# Shaping a minibinder for a YybH family protein

The target is a YybH family protein from Kordiimonas, possibly a single domain of it: MIAKGMNYVFGLALLAISTTATVQAEENKALYNFVHDNNQAIAKAILEGDADFLSSGYTDDSYLMAPDTPLLRGPAGAHGYWQAVIDSKPAEVKLVTTEVHESGDLAYGTGTLAVTAQDGKVYNSNYVLVFKKIGSEWRLHLDIWTPTPASGK

The starting design is an 87-residue minibinder: GEEEFDEEDLVETFKELVKNSDPEELQVYAETYAENASIEEAVDIIAAFYVALNTVPDFSDNPDEYSEILAKLIKILVKILKQEFSR

In silico complex, binder last:
């Protein structure tokens, strides 16, 4: 086997992370992995039709605020919403994480959501998620997104 | 504060603001109400604005303005989160 020591040195150089960004990224590494993994699980559950998984991730008193949608509360509200999205049979779902931050039993993440409908139309949005730590688990407490503004009407 | 927000009073107040204000004025009002709010208070305030925004008929005819105000509410929420998380 080729010595991993040389590859590790080149791998570190290839990361090219600034000293300032590296310090903050390492402080949030576990949270970033959680938010990233959570986003991948959400995308998978939407494509596989698992509304129960999607709803179980919300706190009992959560807020779901989707565009043109009345305020939805708790896992039951989330279940109904995501079941409707699942029933539309999206062709692709992509979530990208931009920022993550943790402070005690609260965390938040920001990023983008792109949903591709079966007709090829793409719905782009900016999202914010607020998580609460309940016991040892992060539960989604606030879920809000808005379409990326369109200038052409 | 330690008292729970009266959601009905907040929503009714915010309906009047939504009816009578442009998006920039609404941003200032939302920021003023959320100033020094805890994260839980800010969530309630943003939710009340969201409800008001969705129930005022004038915005149902102005989808670009609706999206602009919703984006401003999200920016206010992020600003409060960043302030609280930097403590």
């Amino acid at each position: 086997m080729i010595a991993k020591g040389m590859n590790y040195v080149f791998g570190l150089a290839l990361l090219a992370i600034s000293t300032t960004a590296t310090v903050q990224a390492e402080e949030n590494k576990a949270l970033y992995n959680f938010v990233h993994d959570n986003n991948q699980a959400i995308a998978k559950a939407i494509l596989e039709g698992d509304a129960d998984f999607l709803s179980s991730g919300y706190t009992d008193d959560s807020y779901l605020m989707a565009p043109d949608t009345p305020l939805l509360r708790g896992p039951a509200g989330a279940h109904g919403y995501w079941q409707a999205v699942i029933d539309s049979k999206p062709a692709e779902v992509k979530l990208v994480t931009t920022e993550v931050h943790e402070s005690g039993d609260l965390a938040y993440g920001t990023g983008t959501l792109a949903v591709t409908a079966q007709d090829g139309k793409v719905y782009n949005s900016n999202y914010v998620l607020v998580f609460k730590k309940i016991g040892s688990e992060w539960r989604l407490h606030l879920d809000i997104w808005t379409p990326t503004p369109a200038s052409g009407k | 504060g330690e008292e729970e927000f009266d959601e009905e009073d907040l929503v009714e107040t915010f309906k009047e603001l939504v009816k009578n204000s442009d998006p920039e004025e609404l941003q200032v009002y939302a920021e003023t109400y959320a100033e020094n709010a805890s994260i839980e208070e800010a969530v309630d305030i943003i939710a009340a604005f969201y409800v008001a925004l969705n129930t005022v008929p004038d915005f149902s005819d102005n989808p670009d303005e609706y999206s602009e105000i919703l984006a401003k509410l999200i920016k206010i929420l992020v600003k409060i989160l960043k302030q609280e998380f930097s403590r």

The site is a surface of β-strands, including the target's Y63, M65, Y108, V128, V130 and L142, edged by a loop running from A66 to L71. Helix 3 of the binder lies over Y63 and this loop, which it meets through Y50. Helix 5 crosses the strands with L70, I74, L77, V78, L81 and F85.

All structures here are predictions, and the effect of each substitution is inferred from how the modelled interface is rated, not from experiment. Each mutant is built from and compared with the current lead, initially the starting design.

## 1. V51H

The V51H mutant ranks about level with the starting design, which remains the lead. Histidine rests against the target's L71 just as valine does, suggesting that this helix 3 position has room for a larger, more polar side chain.

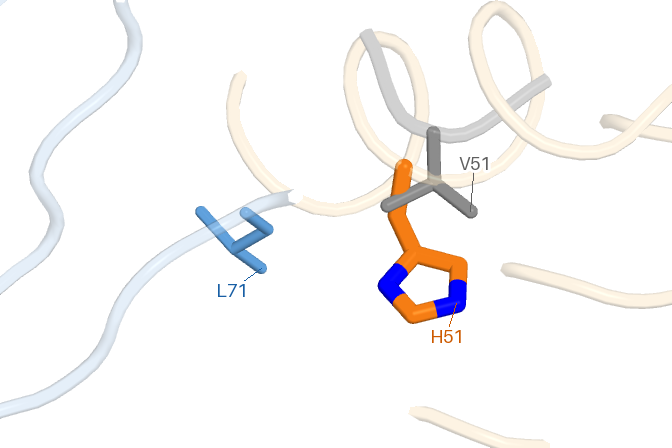
V51H beside the target's L71, with the old side chain in gray, the new one in orange and target residues in blue. In every panel, a dashed line is a polar contact in that particular model; the text follows the consensus of the predictions, so the two can differ.

## 2. Y66K

Y66K leaves predicted affinity essentially unchanged and is not kept. On helix 5, tyrosine hydrogen bonds to the backbone of the target's D68, whereas lysine forms a salt bridge with its side chain. One polar interaction appears to substitute for the other.

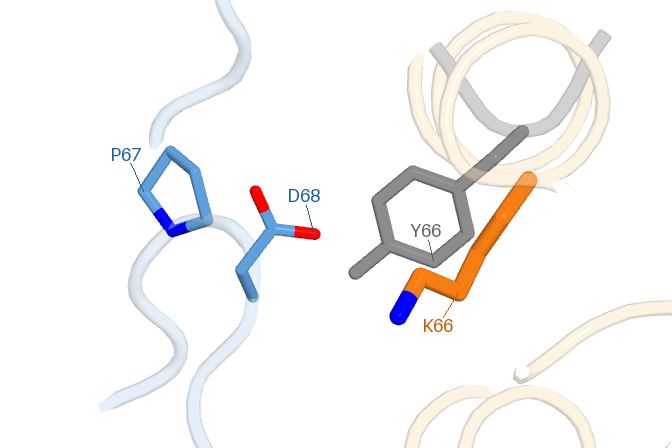
Y66K with the target's P67 and D68.

## 3. Y50W

With Y50W, predicted affinity falls. Tyrosine lies against the target's M65, A66, T69 and L71 and hydrogen bonds to the backbone of A66 and T69. Tryptophan reaches further, to P67 and I144, but gives up the bond to A66. The larger ring probably fits the loop less well despite its new neighbours.

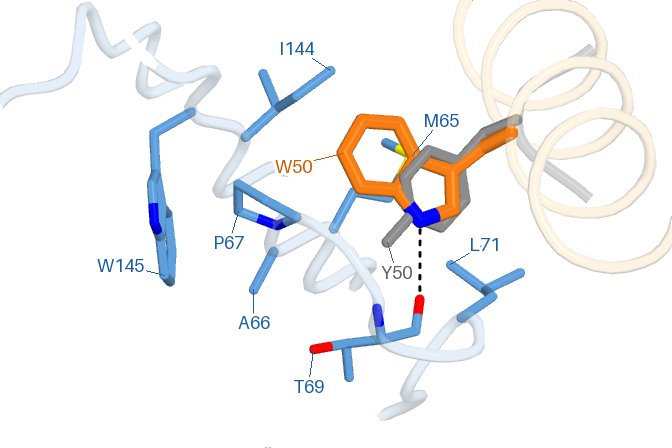
Y50W among the target's M65, A66, P67, T69, L71 and I144.

## 4. A47V/L81Q

The double mutant A47V/L81Q ranks far worse. On helix 3, valine keeps alanine's contact with the target's Y63 and adds M65 and L71. On helix 5, glutamine leaves the Y108 and V130 patch that leucine covers and meets L106 instead. The binder also shifts on the target. Crowding at position 47, a polar group at position 81, or both could be responsible.

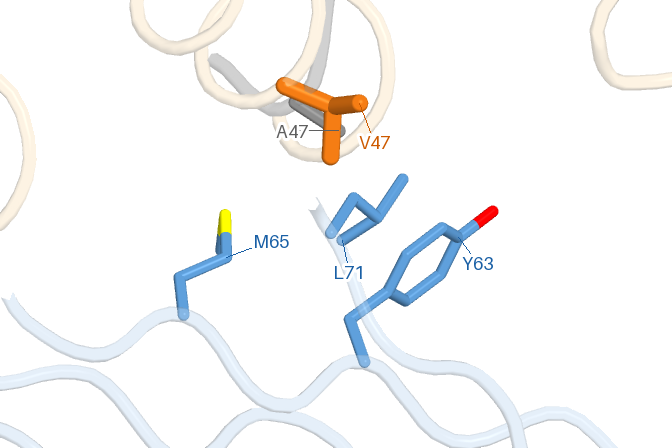
A47V with the target's Y63, M65 and L71.

## 5. Y50Q/K82R

Predicted affinity falls sharply for Y50Q/K82R. Arginine preserves lysine's salt bridge to the target's E99. Glutamine keeps the contact with M65 and the backbone bond to A66, but lets go of T69 and L71. Losing the ring is the likelier cause, although the paired substitutions cannot be separated here.

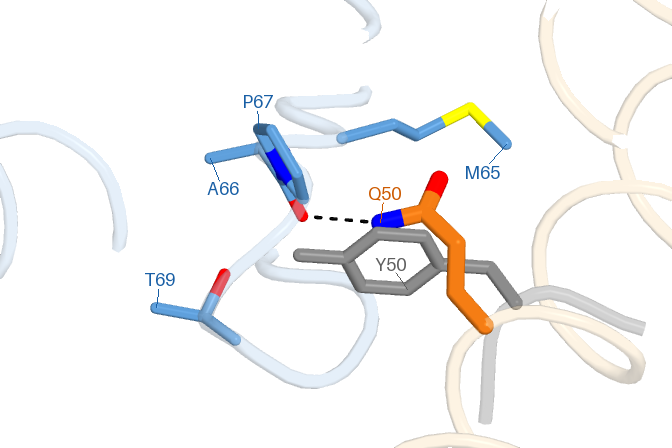
Y50Q near the target's M65, A66, P67 and T69, with the old binder superimposed on the new pose.

## 6. Y50K

Y50K ranks far worse than the current lead. Lysine still bonds to the backbone of the target's A66 and T69, so those bonds alone seem insufficient. Its nonpolar contact shrinks to M65, and helix 5 loses contacts with the target's D68, L142 and W145. A flexible, charged chain may steady the interface less well than a flat ring.

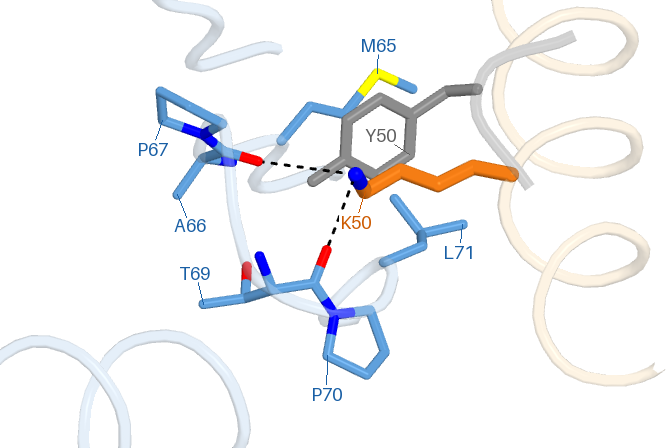
Y50K beside the target's M65, A66, P67, T69, P70 and L71.

## 7. A47E

A47E brings a steep fall in predicted affinity. Alanine sits against the target's Y63, whereas glutamate touches L71 instead. Nearby, the binder's D44 loses its hydrogen bond to Y63, and its Y50 parts from the target's M65. A long, charged side chain probably cannot be accommodated in this close, largely nonpolar space.

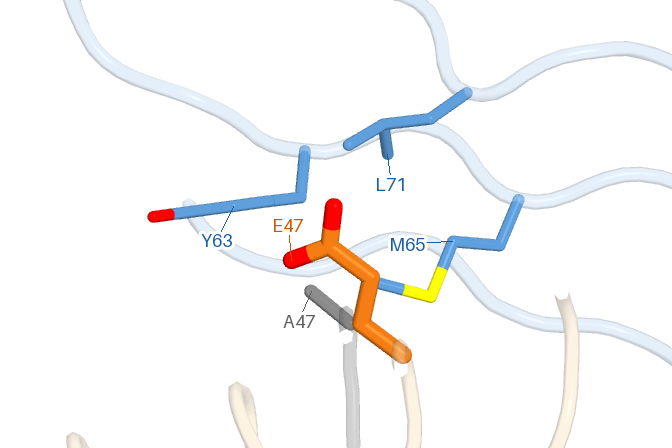
A47E with the target's Y63, M65 and L71.

## 8. L81K

The L81K mutant also ranks far worse. Where leucine covers the target's Y108 and V130, lysine only grazes Y108. The binder moves, and its I74 separates from the target's W145 and T146. Burying a charge is costly, which may explain why lysine fails to occupy this hydrophobic patch.

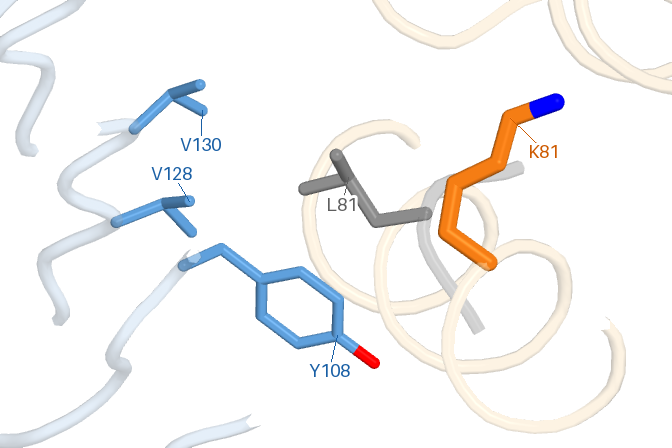
L81K facing the target's Y108, V128 and V130.

## 9. S67N

With S67N, predicted affinity rises, and this mutant becomes the current lead. Serine, on helix 5, makes only glancing contact with the target's T146. Asparagine lies against P147. Its extra length plausibly extends the interface along the end of this strand while keeping the position polar.

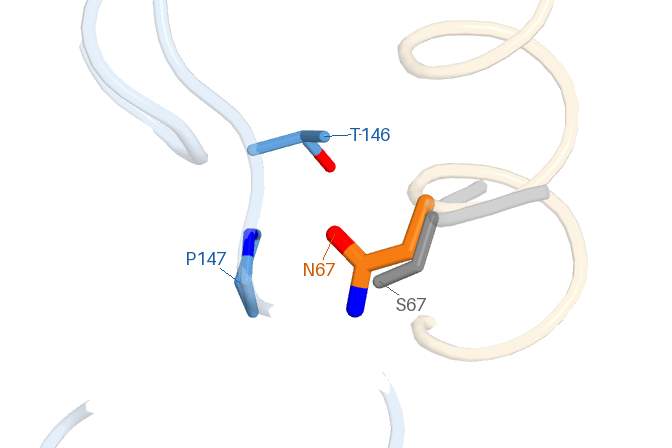
S67N next to the target's T146 and P147.

## 10. D44N/L70Y

D44N/L70Y ranks worse than the S67N lead. Asparagine maintains aspartate's hydrogen bond to the target's Y63. Leucine 70 touches the target's P67, I144 and T146 in the lead, but tyrosine finds no lasting partner. The ring may be too bulky for this spot, though removal of the charge at position 44 could also contribute.

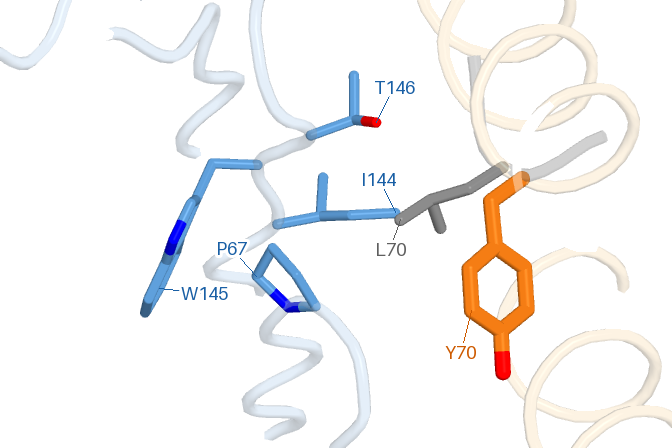
L70Y with the target's P67, I144, W145 and T146.

## 11. L81W

Predicted affinity falls with L81W. Tryptophan retains leucine's contacts with the target's Y108 and V130 and adds V128, while the binder's L70 loses the target's P67. The decline is milder than with lysine, suggesting that this patch prefers a hydrophobic side chain, but one of moderate size.

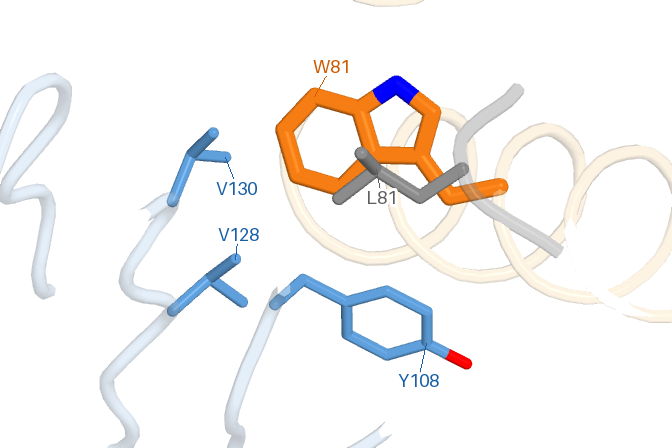
L81W against the target's Y108, V128 and V130.

## 12. V43E/L70I

V43E/L70I ranks better and takes over as the current lead. On helix 3, glutamate keeps valine's contact with the target's L142 but not Y63. Isoleucine keeps leucine's contact with T146 but not P67 or I144. Elsewhere, the binder's E7 gains a salt bridge to the target's R73, while its E40 loses one to K132 and its Y66 releases the loop. These contacts do not readily explain the gain, and neither substitution can be credited alone.

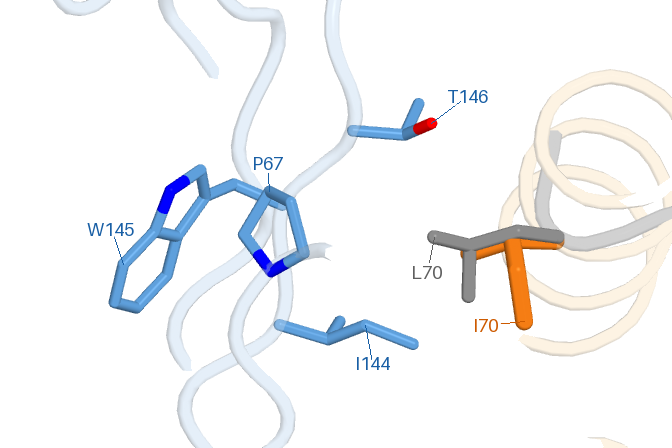
L70I with the target's P67, I144, W145 and T146.

## 13. I39F/V78F

For I39F/V78F, predicted affinity falls a long way. Phenylalanine 39, on helix 3, keeps isoleucine's contact with the target's L106 and adds V130. Phenylalanine 78 leaves valine's partner, V128, for Y108 and T110. The binder's E43 also moves from the target's L142 toward Y63 and H141. Either ring, or the pair, may be too large for the space over the strands.

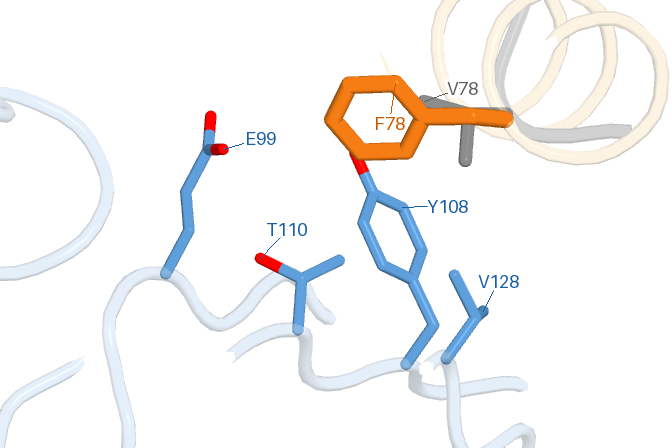
V78F among the target's E99, Y108, T110 and V128.

## 14. I69V

The I69V mutant ranks better and becomes the current lead. Neither isoleucine nor valine at this helix 5 position contacts the target consistently. The binder's Y66 regains its bond to the backbone of the target's D68, and the salt bridge from binder E7 to target R73 disappears. The effect is presumably indirect, perhaps a small change in how the helix settles.

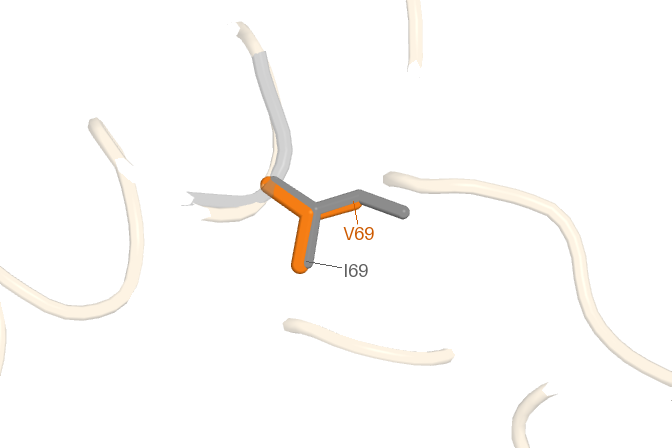
I69V, with no target residue close enough to be drawn.

## 15. E43L/Y50H

E43L/Y50H ranks worse than the current lead. Leucine touches the target's L142, as glutamate does, and the salt bridge from binder E40 to target K132 returns. Histidine keeps tyrosine's contact with M65 but loses T69, L71 and the backbone bonds. This mutant alone cannot show which substitution is costly.

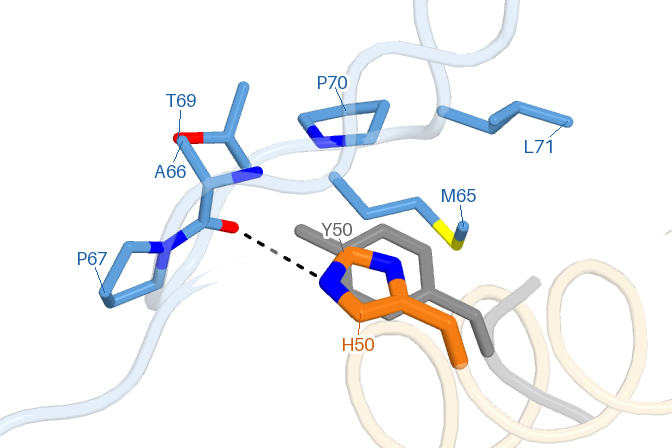
Y50H in the double mutant, beside the target's M65, A66, P67, T69, P70 and L71.

## 16. Y50H

On its own, Y50H makes little difference to predicted affinity, and the lead stands. Histidine retains the target's M65 and the backbone bond to A66, though not T69 or L71. New contacts, from binder I46 to target M65 and binder N54 to target P70, may compensate. A compact aromatic ring thus seems adequate here, and the preceding decline points to E43L, at least in combination with histidine.

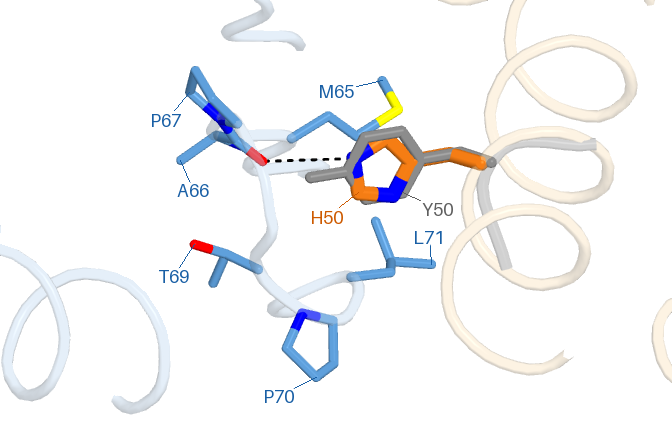
Y50H alone, beside the target's M65, A66, P67, T69, P70 and L71.

## The resulting design

The best design carries V43E/S67N/I69V/L70I: GEEEFDEEDLVETFKELVKNSDPEELQVYAETYAENASIEEAEDIIAAFYVALNTVPDFSDNPDEYNEVIAKLIKILVKILKQEFSR

It ranks far better than the starting design, and its interface is predicted with confidence.

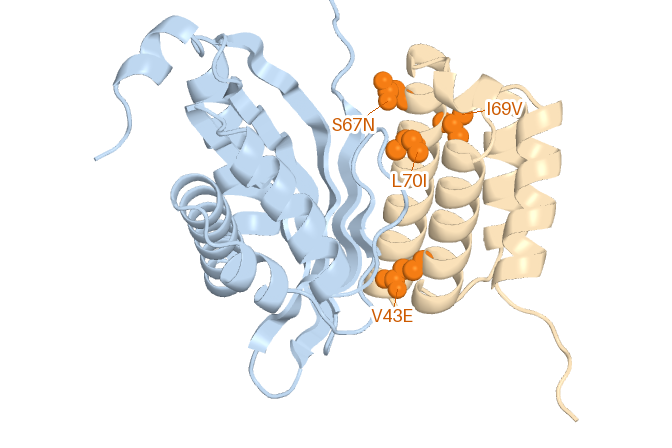
The final complex, with the target in pale blue, the binder in pale orange and the substituted side chains as orange spheres.

## What this target wants

Over the strands, the predictions favor medium-sized hydrophobic side chains. The binder's L81 covers the target's Y108 and V130, and both lysine and tryptophan rank worse there. Binder residues I39, I74, L77 and V78 continue this surface, and F85 lies across the target's H101 to S103 and L106 to Y108. Of these, only positions 39 and 78 are varied, and enlarging them together is strongly disfavored.

Near the target's loop, the predictions favor a compact aromatic ring at binder position 50, either tyrosine or histidine, over tryptophan or a flexible polar chain. Position 47 does best as alanine, tucked against the target's Y63, to which the binder's D44 hydrogen bonds. Positions 51 and 66 tolerate histidine and lysine respectively.

The predicted gains come from modest changes around this core: asparagine at 67 to reach the target's P147, valine at 69, and glutamate at 43 together with isoleucine at 70. The main things to avoid are charge at positions 47, 50 and 81, and added bulk where the helices already lie close to the target.